# Fitting a minibinder to triosephosphate isomerase

The surface in question is a mostly helical patch on a bacterial triosephosphate isomerase, a glycolytic enzyme, where hydrophobic side chains lie among glutamates and lysines. The binder is a 68-residue miniprotein.

Target sequence: MRTKIVAGNWKLNNDKEESKKLIKDLKKALKRKKLKNTRVIVAPTFVNLSSSVKAAKKSKIEVVAQNMHQASNGAFTGEVSADMLKAIGVETVILGHSERRTYFNETDAALAEKVNTVLEKGMETIFCFGELLEDRKSDNHFAVVESQLKNALFHLEAKDWKSIILAYEPVWAIGTGETASPEQAQEMHAFIRGIIEKKYDKKVADDVSILYGGSVKPANAEEIFSKPDVDGGLIGGAALNVKDFTGIINAI

Starting binder: MIDIKIKAKLYTSTIDDEEYVYIFTYYEINGKGPEMYGPRIVDLKDFSEELLNKIVEEVRKAVIKKAQ

Predicted starting complex, target first:
């Protein structure tokens, strides 16, 4: 049975005190809940990772990074290495988020290098990918998604996939005024699982968790999470509010 | 009352540059659903009426088993 995952990507939000308070409030909200085969994840900014890990101690909340540089050290001003993250207790990193692909020009080739570093360091990644509106309009979205997965991940061995969580981000649903239906999400998630099965085998495909990275709110979470190939969500704005995030956790 | 919808999408795989058909099958039982029955990818040359008939029969068998 695949692991269910509710991951909150805080993006460029929360200072130190806001991060600690949000985690404290979330710990309180989850105190008496039984999370059956479910992981709860938050992703603060780099400067708040160490204090957030401390705040989340003795709880079911995992703290993960929003990015990682593939180099171990060197002349990469402003970047953070895998070893730096591990030193503060962070073992999981979000890679390939649409905002990084768009605003910071991260390529599939650069992401393949980052994924290799994740595996070499014994870490885990939430790997993000997805098509643009023009891809969907031209009926090219399946080929684009396949290409992203091929270029960044398909050099991996089957055993490496236990360190991979996928997050499908229908970028066309963000910033365009269009909304992905639960059926559209299920269709793409099933396709993603199908190409992994084709490349590897049924066991690899059935074991990988595939998160929906579009707009998820308490009101729509139950329907989205009811789909057989949706294993949870990578949550943006709703993750900044304890009531909303808890509502999404309760829907899984 | 089983309503079955089969959606087929032609695509060219970026892995081997070959043409495939990705088949999504949905069904409803007495208006409840839709549920997806096992998606599949086939070579374009194997996409035929015979294949579609096999998928429909597989869905009928799965629905009968689920009702037991």
């Amino acid at each position: 049975m695949r692991t269910k995952i509710v991951a909150g990507n805080w993006k460029l939000n929360n200072d130190k005190e806001e991060s600690k308070k949000l985690i404290k409030d979330l710990k309180k909200a989850l105190k008496r809940k039984k999370l059956k085969n479910t992981r709860v994840i938050v992703a603060p900014t780099f400067v708040n990772l160490s204090s957030s890990v401390k705040a989340a101690k003795k709880s079911k909340i995992e703290v993960v990074a929003q990015n990682m540089h593939q180099a171990s050290n060197g002349a990469f001003t402003g970047e953070v290495s895998a070893d730096m993250l591990k030193a503060i207790g962070v073992e999981t990193v979000i890679l390939g988020h649409s905002e990084r692909r768009t605003y910071f020009n991260e390529t599939d080739a650069a992401l393949a290098e980052k994924v290799n570093t994740v595996l070499e360091k014994g870490m885990e990644t939430i790997f993000c990918f997805g098509e643009l509106l023009e891809d969907r309009k031209s009926d090219n979205h399946f080929a684009v998604v396949e290409s992203q997965l091929k270029n960044a991940l398909f050099h991996l061995e089957a055993k490496d996939w236990k360190s991979i969580i996928l997050a499908y981000e229908p970028v066309w649903a963000i910033g365009t005024g269009e909304t992905a239906s639960p059926e559209q999400a299920q269709e793409m998630h099933a396709f993603i699982r199908g190409i992994i099965e084709k490349k590897y085998d049924k066991k690899v495909a059935d074991d990988v968790s595939i998160l929906y990275g579009g707009s998820v709110k308490p009101a729509n979470a139950e329907e989205i999470f009811s789909k057989p190939d949706v294993d949870g969500g990578l949550i943006g704005g709703a993750a900044l509010n304890v009531k909303d995030f808890t509502g999404i956790i309760n829907a899984i | 009352m089983i309503d079955i919808k089969i959606k087929a999408k032609l695509y060219t795989s970026t892995i081997d540059d070959e043409e495939y058909v990705y088949i999504f099958t949905y069904y409803e039982i007495n208006g409840k659903g839709p549920e997806m029955y096992g998606p599949r990818i086939v070579d374009l040359k194997d996409f035929s009426e015979e294949l579609l008939n096999k998928i429909v029969e597989e869905v009928r068998k799965a629905v009968i088993k689920k009702a037991q």

Every structure and binding outcome here is a computed prediction, with no measurement behind it. Each step mutates the working design, the best binder so far, and is compared with it.

## Step 1: Tyr20Asn

Is predicted binding preserved in the Tyr20Asn variant? Preserved and greatly improved, so this becomes the working design.

The starting binder has no reliable placement on the target. Asn20, on the second strand, now rests against the target's Lys198 and hydrogen-bonds to it. A small amide may suit that lysine better than a bulky ring, though there are no trustworthy earlier contacts to compare.

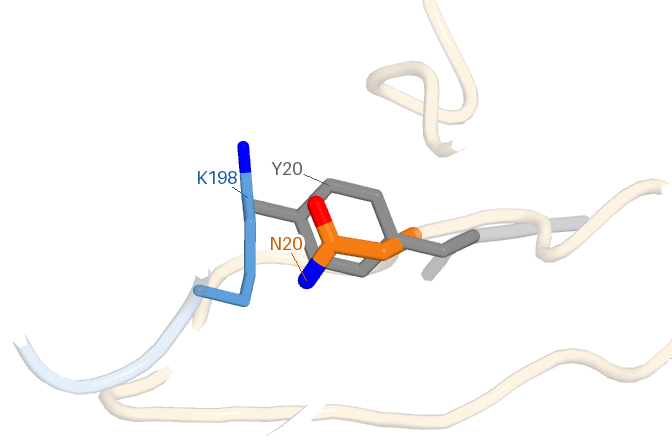
Tyr20Asn beside target Lys198, with the old binder laid onto the new pose: old side chain gray, new one orange, target residues blue. Only one of the repeated predictions is pictured each time, with dashes for its possible hydrogen bonds; the description keeps to bonds found in a majority of the models.

## Step 2: Thr12Ile

With Thr12Ile, would the modelled complex be more or less stable? Less stable, and Thr12 stays.

Neither residue at this first-strand position makes steady contact with the target, so the effect is probably indirect. Binder Thr14 loses its backbone hydrogen bond to target Lys150, and binder Ile15 shifts from target Ile195 and Lys198 to Glu146.

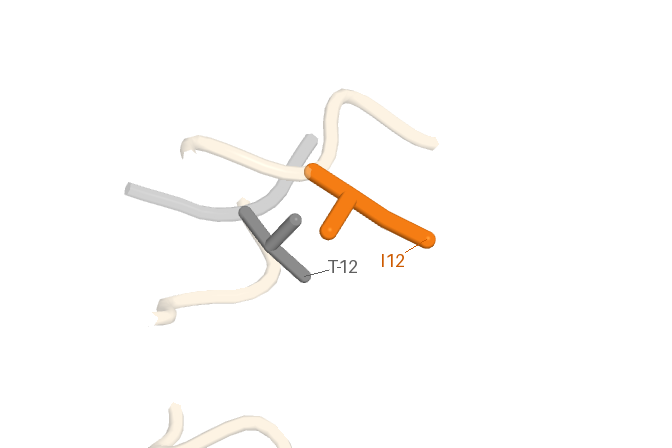
Thr12Ile, with no target residue close enough to draw.

## Step 3: Met36Phe

Does the Met36Phe variant outperform the working design in predicted binding? Yes, and it takes its place.

On the third strand, Met36 lies against the target's Glu187. Phe36 keeps that contact, adds Gln186 and makes a backbone hydrogen bond with Glu183. The broad ring plausibly covers more of these side chains' carbon stems. Elsewhere, binder Lys9 gains a salt bridge with target Asp139, while binder Glu35 loses one with target Lys227.

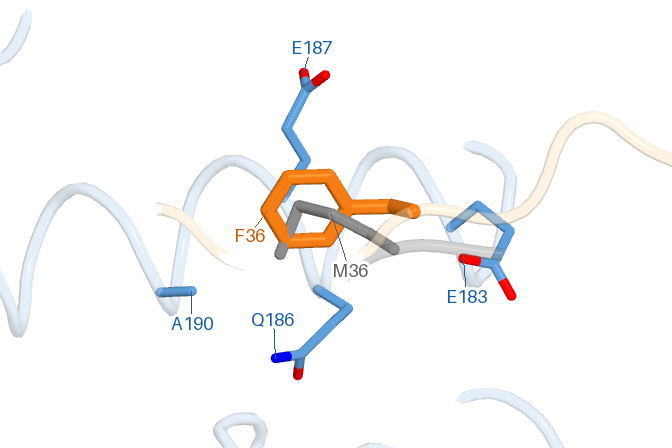
Met36Phe with target Glu183, Gln186, Glu187 and Ala190.

## Step 4: Glu35Leu

If Glu35Leu were made, would predicted binding suffer? Yes, severely, so the mutation is dropped.

Third-strand Glu35 sits near the target's Glu183, an apparent repulsion. Leucine removes the charge but only grazes Glu183. New contacts form elsewhere, including a salt bridge from binder Glu18 to target Lys198, so the contacts leave the loss unexplained.

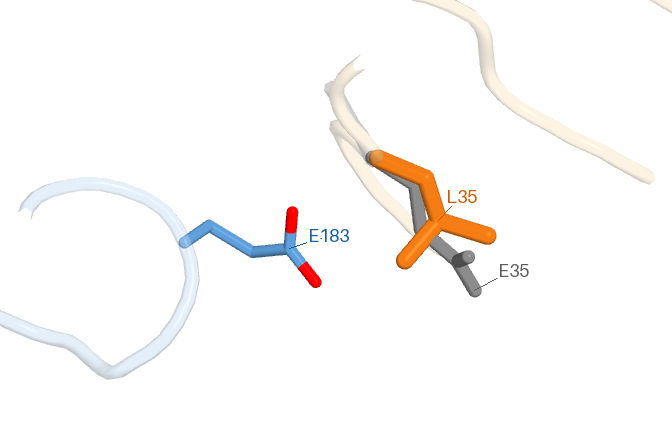
Glu35Leu near target Glu183.

## Step 5: Asp16Trp

What is the computed verdict on Asp16Trp? Unfavorable: much weaker binding, and Asp16 stays.

This loop aspartate lies against the target's Lys199 and forms a salt bridge with it. Tryptophan instead contacts target Glu146, Lys150, Phe154 and Ile195. Meanwhile binder Thr14 loses its hydrogen bond to Lys150, and binder Ile15 leaves Ile195 and Lys199. The large ring seems to cost both a charge pair and its neighbors' fit.

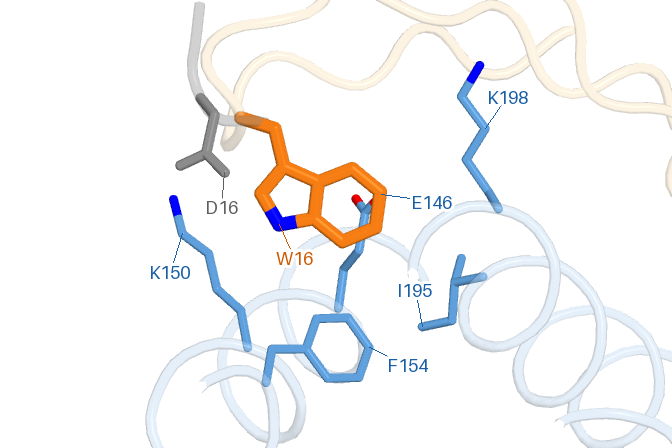
Asp16Trp with target Glu146, Lys150, Phe154, Ile195 and Lys198, the old binder laid onto the new pose.

## Step 6: Tyr22Phe

Is the Tyr22Phe variant predicted to be a stronger binder or a weaker one? Neither; it is about equivalent, and the working design stands.

Both rings reach from the second strand to the target's Phe191, Gly194 and Ile195. The hydroxyl appears dispensable on this nonpolar patch.

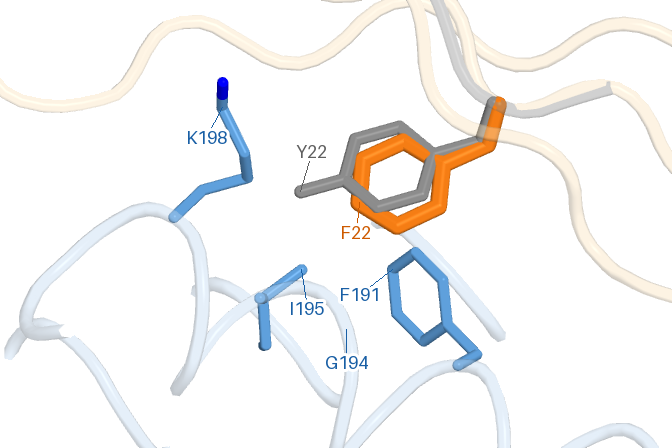
Tyr22Phe with target Phe191, Gly194, Ile195 and Lys198.

## Step 7: Tyr22Phe and Pro39Leu

Does predicted binding survive Tyr22Phe together with Pro39Leu? It survives and improves, and both mutations are carried forward.

Phe22 keeps the tyrosine's contacts, and third-strand Leu39 sits on the target's Ala190, as proline does. Binder Phe36 now also reaches Ala190, and binder Glu35 settles against target Glu183. Since Tyr22Phe alone changes little, the gain points to Leu39, at least alongside Phe22. Replacing proline restores a backbone NH and may let the strand lie better.

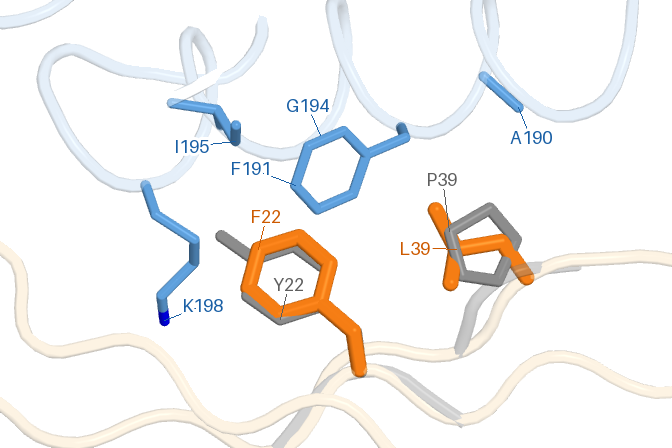
Tyr22Phe and Pro39Leu with target Ala190, Phe191, Gly194, Ile195 and Lys198.

## Step 8: Phe36Asn

Would Phe36Asn make the modelled complex more or less stable? Less stable, so Phe36 remains.

Asparagine hydrogen-bonds to the target's Glu183 and still touches Gln186, but gives up the ring's packing on Glu187 and Ala190. As in step 3, covering this surface seems valuable, and exposed hydrogen bonds, which compete with water, may be a poor substitute.

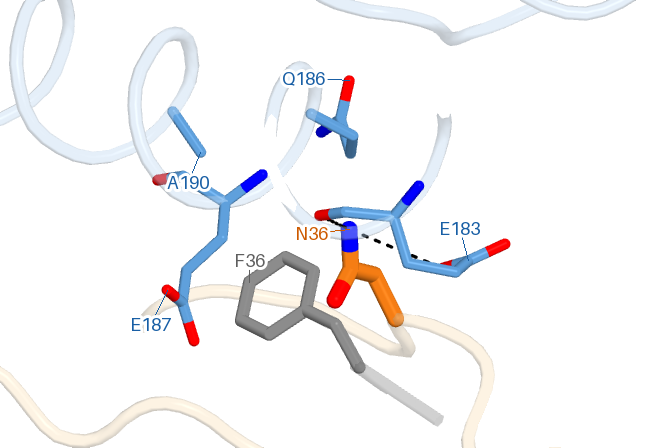
Phe36Asn with target Glu183, Gln186, Glu187 and Ala190.

## Step 9: Phe24Tyr and Tyr26Arg

Is a variant with Phe24Tyr and Tyr26Arg expected to outperform the working design? No, it falls far short and is discarded.

Both positions lie on the second strand. Phe24 touches the target's Phe142, Glu187 and Phe191, while Tyr24 misses Phe191. Arg26 trades tyrosine's packing and hydrogen bond with Glu187 for a salt bridge. Both mutations add polarity, but this step cannot divide the blame.

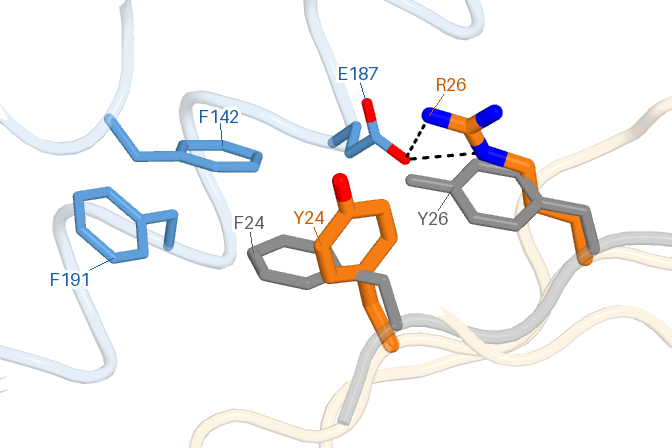
Phe24Tyr and Tyr26Arg with target Phe142, Glu187 and Phe191.

## Step 10: Asp43Leu

Would Asp43Leu hurt predicted binding? No, it roughly holds steady, and the working design is unchanged.

Third-strand Asp43 forms a salt bridge with the target's Lys198, which leucine hardly reaches. Binder Phe22 also loses touch with target Gly194. This charge pair apparently contributes little.

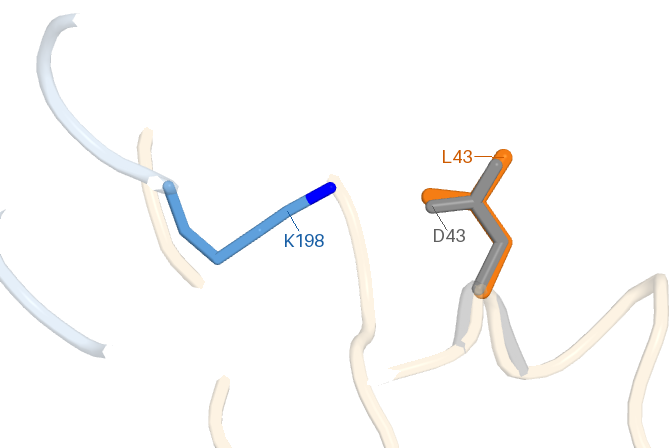
Asp43Leu near target Lys198.

## Step 11: Phe24Arg

How does Phe24Arg fare in the prediction? Unfavorably: binding is weaker, and Phe24 stays.

Arginine keeps the contact with the target's Phe142 and forms a salt bridge with Glu187, but loses Phe191. Placing a charge beside these aromatic rings probably costs more than the bridge returns.

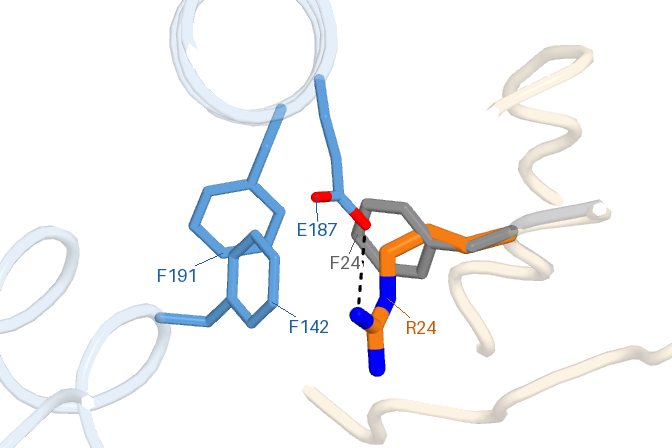
Phe24Arg with target Phe142, Glu187 and Phe191.

## Step 12: Arg60Tyr

Which better describes the Arg60Tyr variant in the model, stronger or weaker? Neither; it binds about equally and is not adopted.

Position 60 lies on the binder's helix, where neither side chain steadily touches the target.

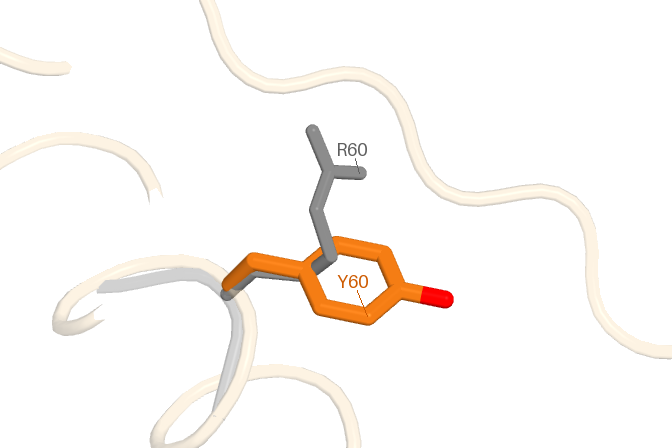
Arg60Tyr, with no target residue near enough to draw.

## Step 13: Phe24Leu and Lys45Glu

Is predicted binding preserved with Phe24Leu and Lys45Glu? Yes, essentially, though neither is carried forward.

Leu24 holds the target's Phe142 and Glu187 without reaching Phe191. Loop position 45 makes no steady target contact with either charge. Unless the mutations offset each other, position 24 can manage without a ring or the Phe191 contact, provided it stays nonpolar.

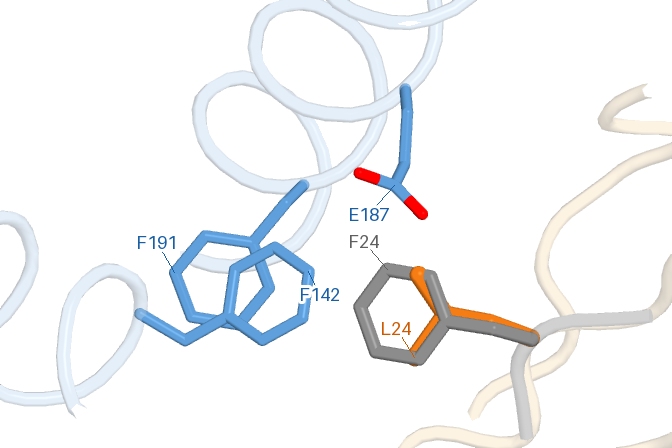
Phe24Leu with target Phe142, Glu187 and Phe191.

## Step 14: Tyr26Phe and Leu39Phe

With Tyr26Phe and Leu39Phe, would the computed complex gain or lose stability? It would lose a great deal, and both are rejected.

Phe26 still lies on the target's Glu187 but cannot hydrogen-bond to it. Phe39 contacts target Gly194 in place of Ala190. Binder Glu35 and Phe36 lose their packing on Glu183 and Glu187, respectively, and new salt bridges elsewhere do not compensate. The missing hydroxyl, the bulkier residue 39, or both could be responsible.

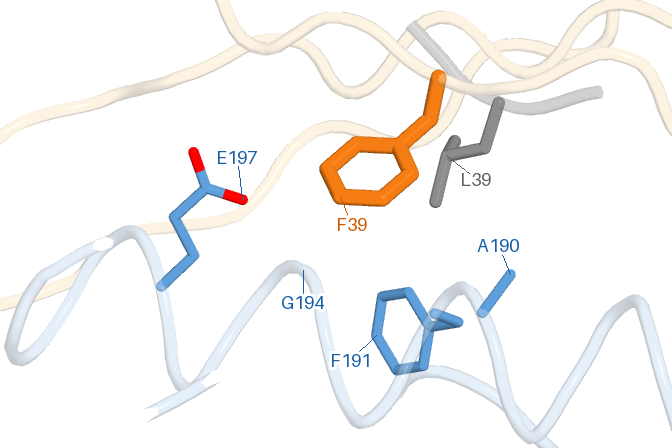
Leu39Phe with target Ala190, Phe191, Gly194 and Glu197.

## Step 15: Phe24Tyr

Does Phe24Tyr alone beat the working design in predicted binding? No, it does far worse and is dropped.

Tyrosine keeps the contacts with the target's Phe142, Glu187 and Phe191, so lost contacts are no explanation. A plausible cause is burial of the hydroxyl without a partner, consistent with leucine being tolerated and arginine not. This mutation could by itself account for step 9.

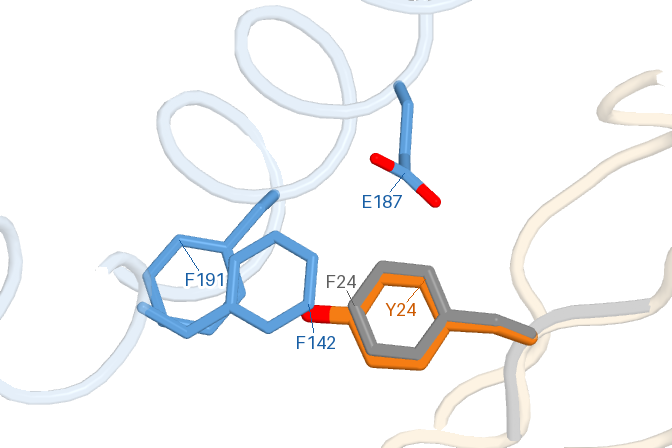
Phe24Tyr with target Phe142, Glu187 and Phe191.

## Step 16: Glu28Ser and Glu35Tyr

If Glu28Ser and Glu35Tyr were made, would predicted binding suffer? No, it would stay about level, and the working design stands.

Second-strand position 28 has no steady target contact before or after. Tyr35 lies against the target's Glu183 without glutamate's like charge, and binder Phe36 regains its backbone hydrogen bond there. As in step 4, removing the apparent repulsion brings no evident gain.

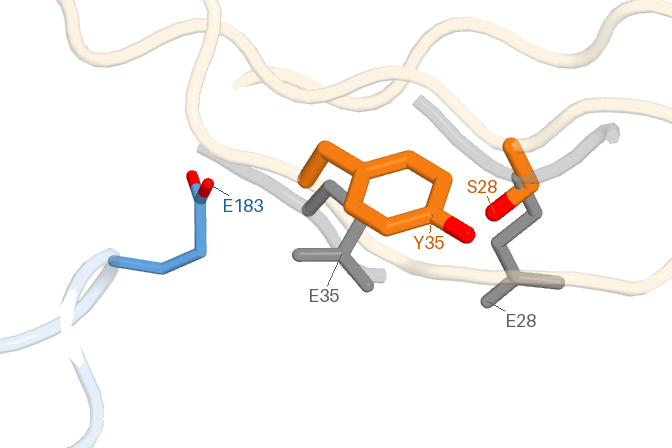
Glu35Tyr and Glu28Ser, with target Glu183.

## What this target wants

The best design comes from step 7 and carries Tyr20Asn, Tyr22Phe, Met36Phe and Pro39Leu. It has a confidently modelled interface and is predicted to bind far better than the start.

Final binder: MIDIKIKAKLYTSTIDDEENVFIFTYYEINGKGPEFYGLRIVDLKDFSEELLNKIVEEVRKAVIKKAQ

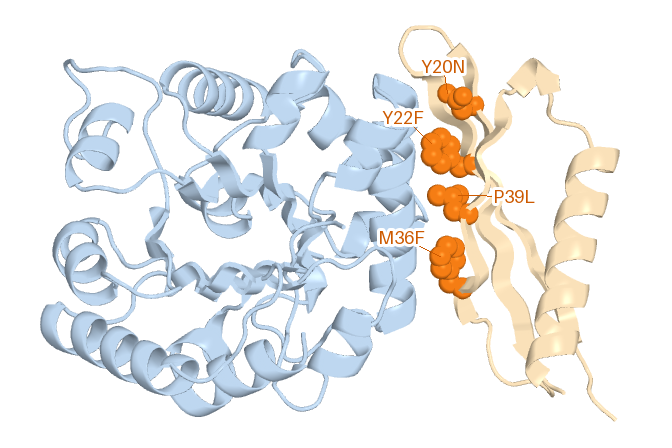
The final complex, target pale blue and binder pale orange, with side chains that differ from the start as orange spheres.

The predictions favor a binder sheet with a nonpolar center over the target's Phe142, Ala190, Phe191, Gly194 and Ile195. On the binder, that means phenylalanine or tyrosine at 22, phenylalanine or possibly leucine at 24, phenylalanine at 36 and leucine at 39. Binder Tyr11, Ile15 and Ile41 add packing but are never varied.

Around this center, the predictions favor small polar partners for the target's lysines: Asn20 for Lys198 and Asp16 for Lys199. Binder Tyr26 hydrogen-bonds to target Glu187 and seems worth keeping, though it is never changed alone. The binder's Asp43 salt bridge appears optional.

They disfavor a hydroxyl or positive charge at binder position 24, asparagine at 36, tryptophan at 16, leucine at 35, isoleucine at 12, and phenylalanines at 26 and 39 together. On this surface, a new salt bridge or hydrogen bond is not predicted to make up for lost nonpolar packing.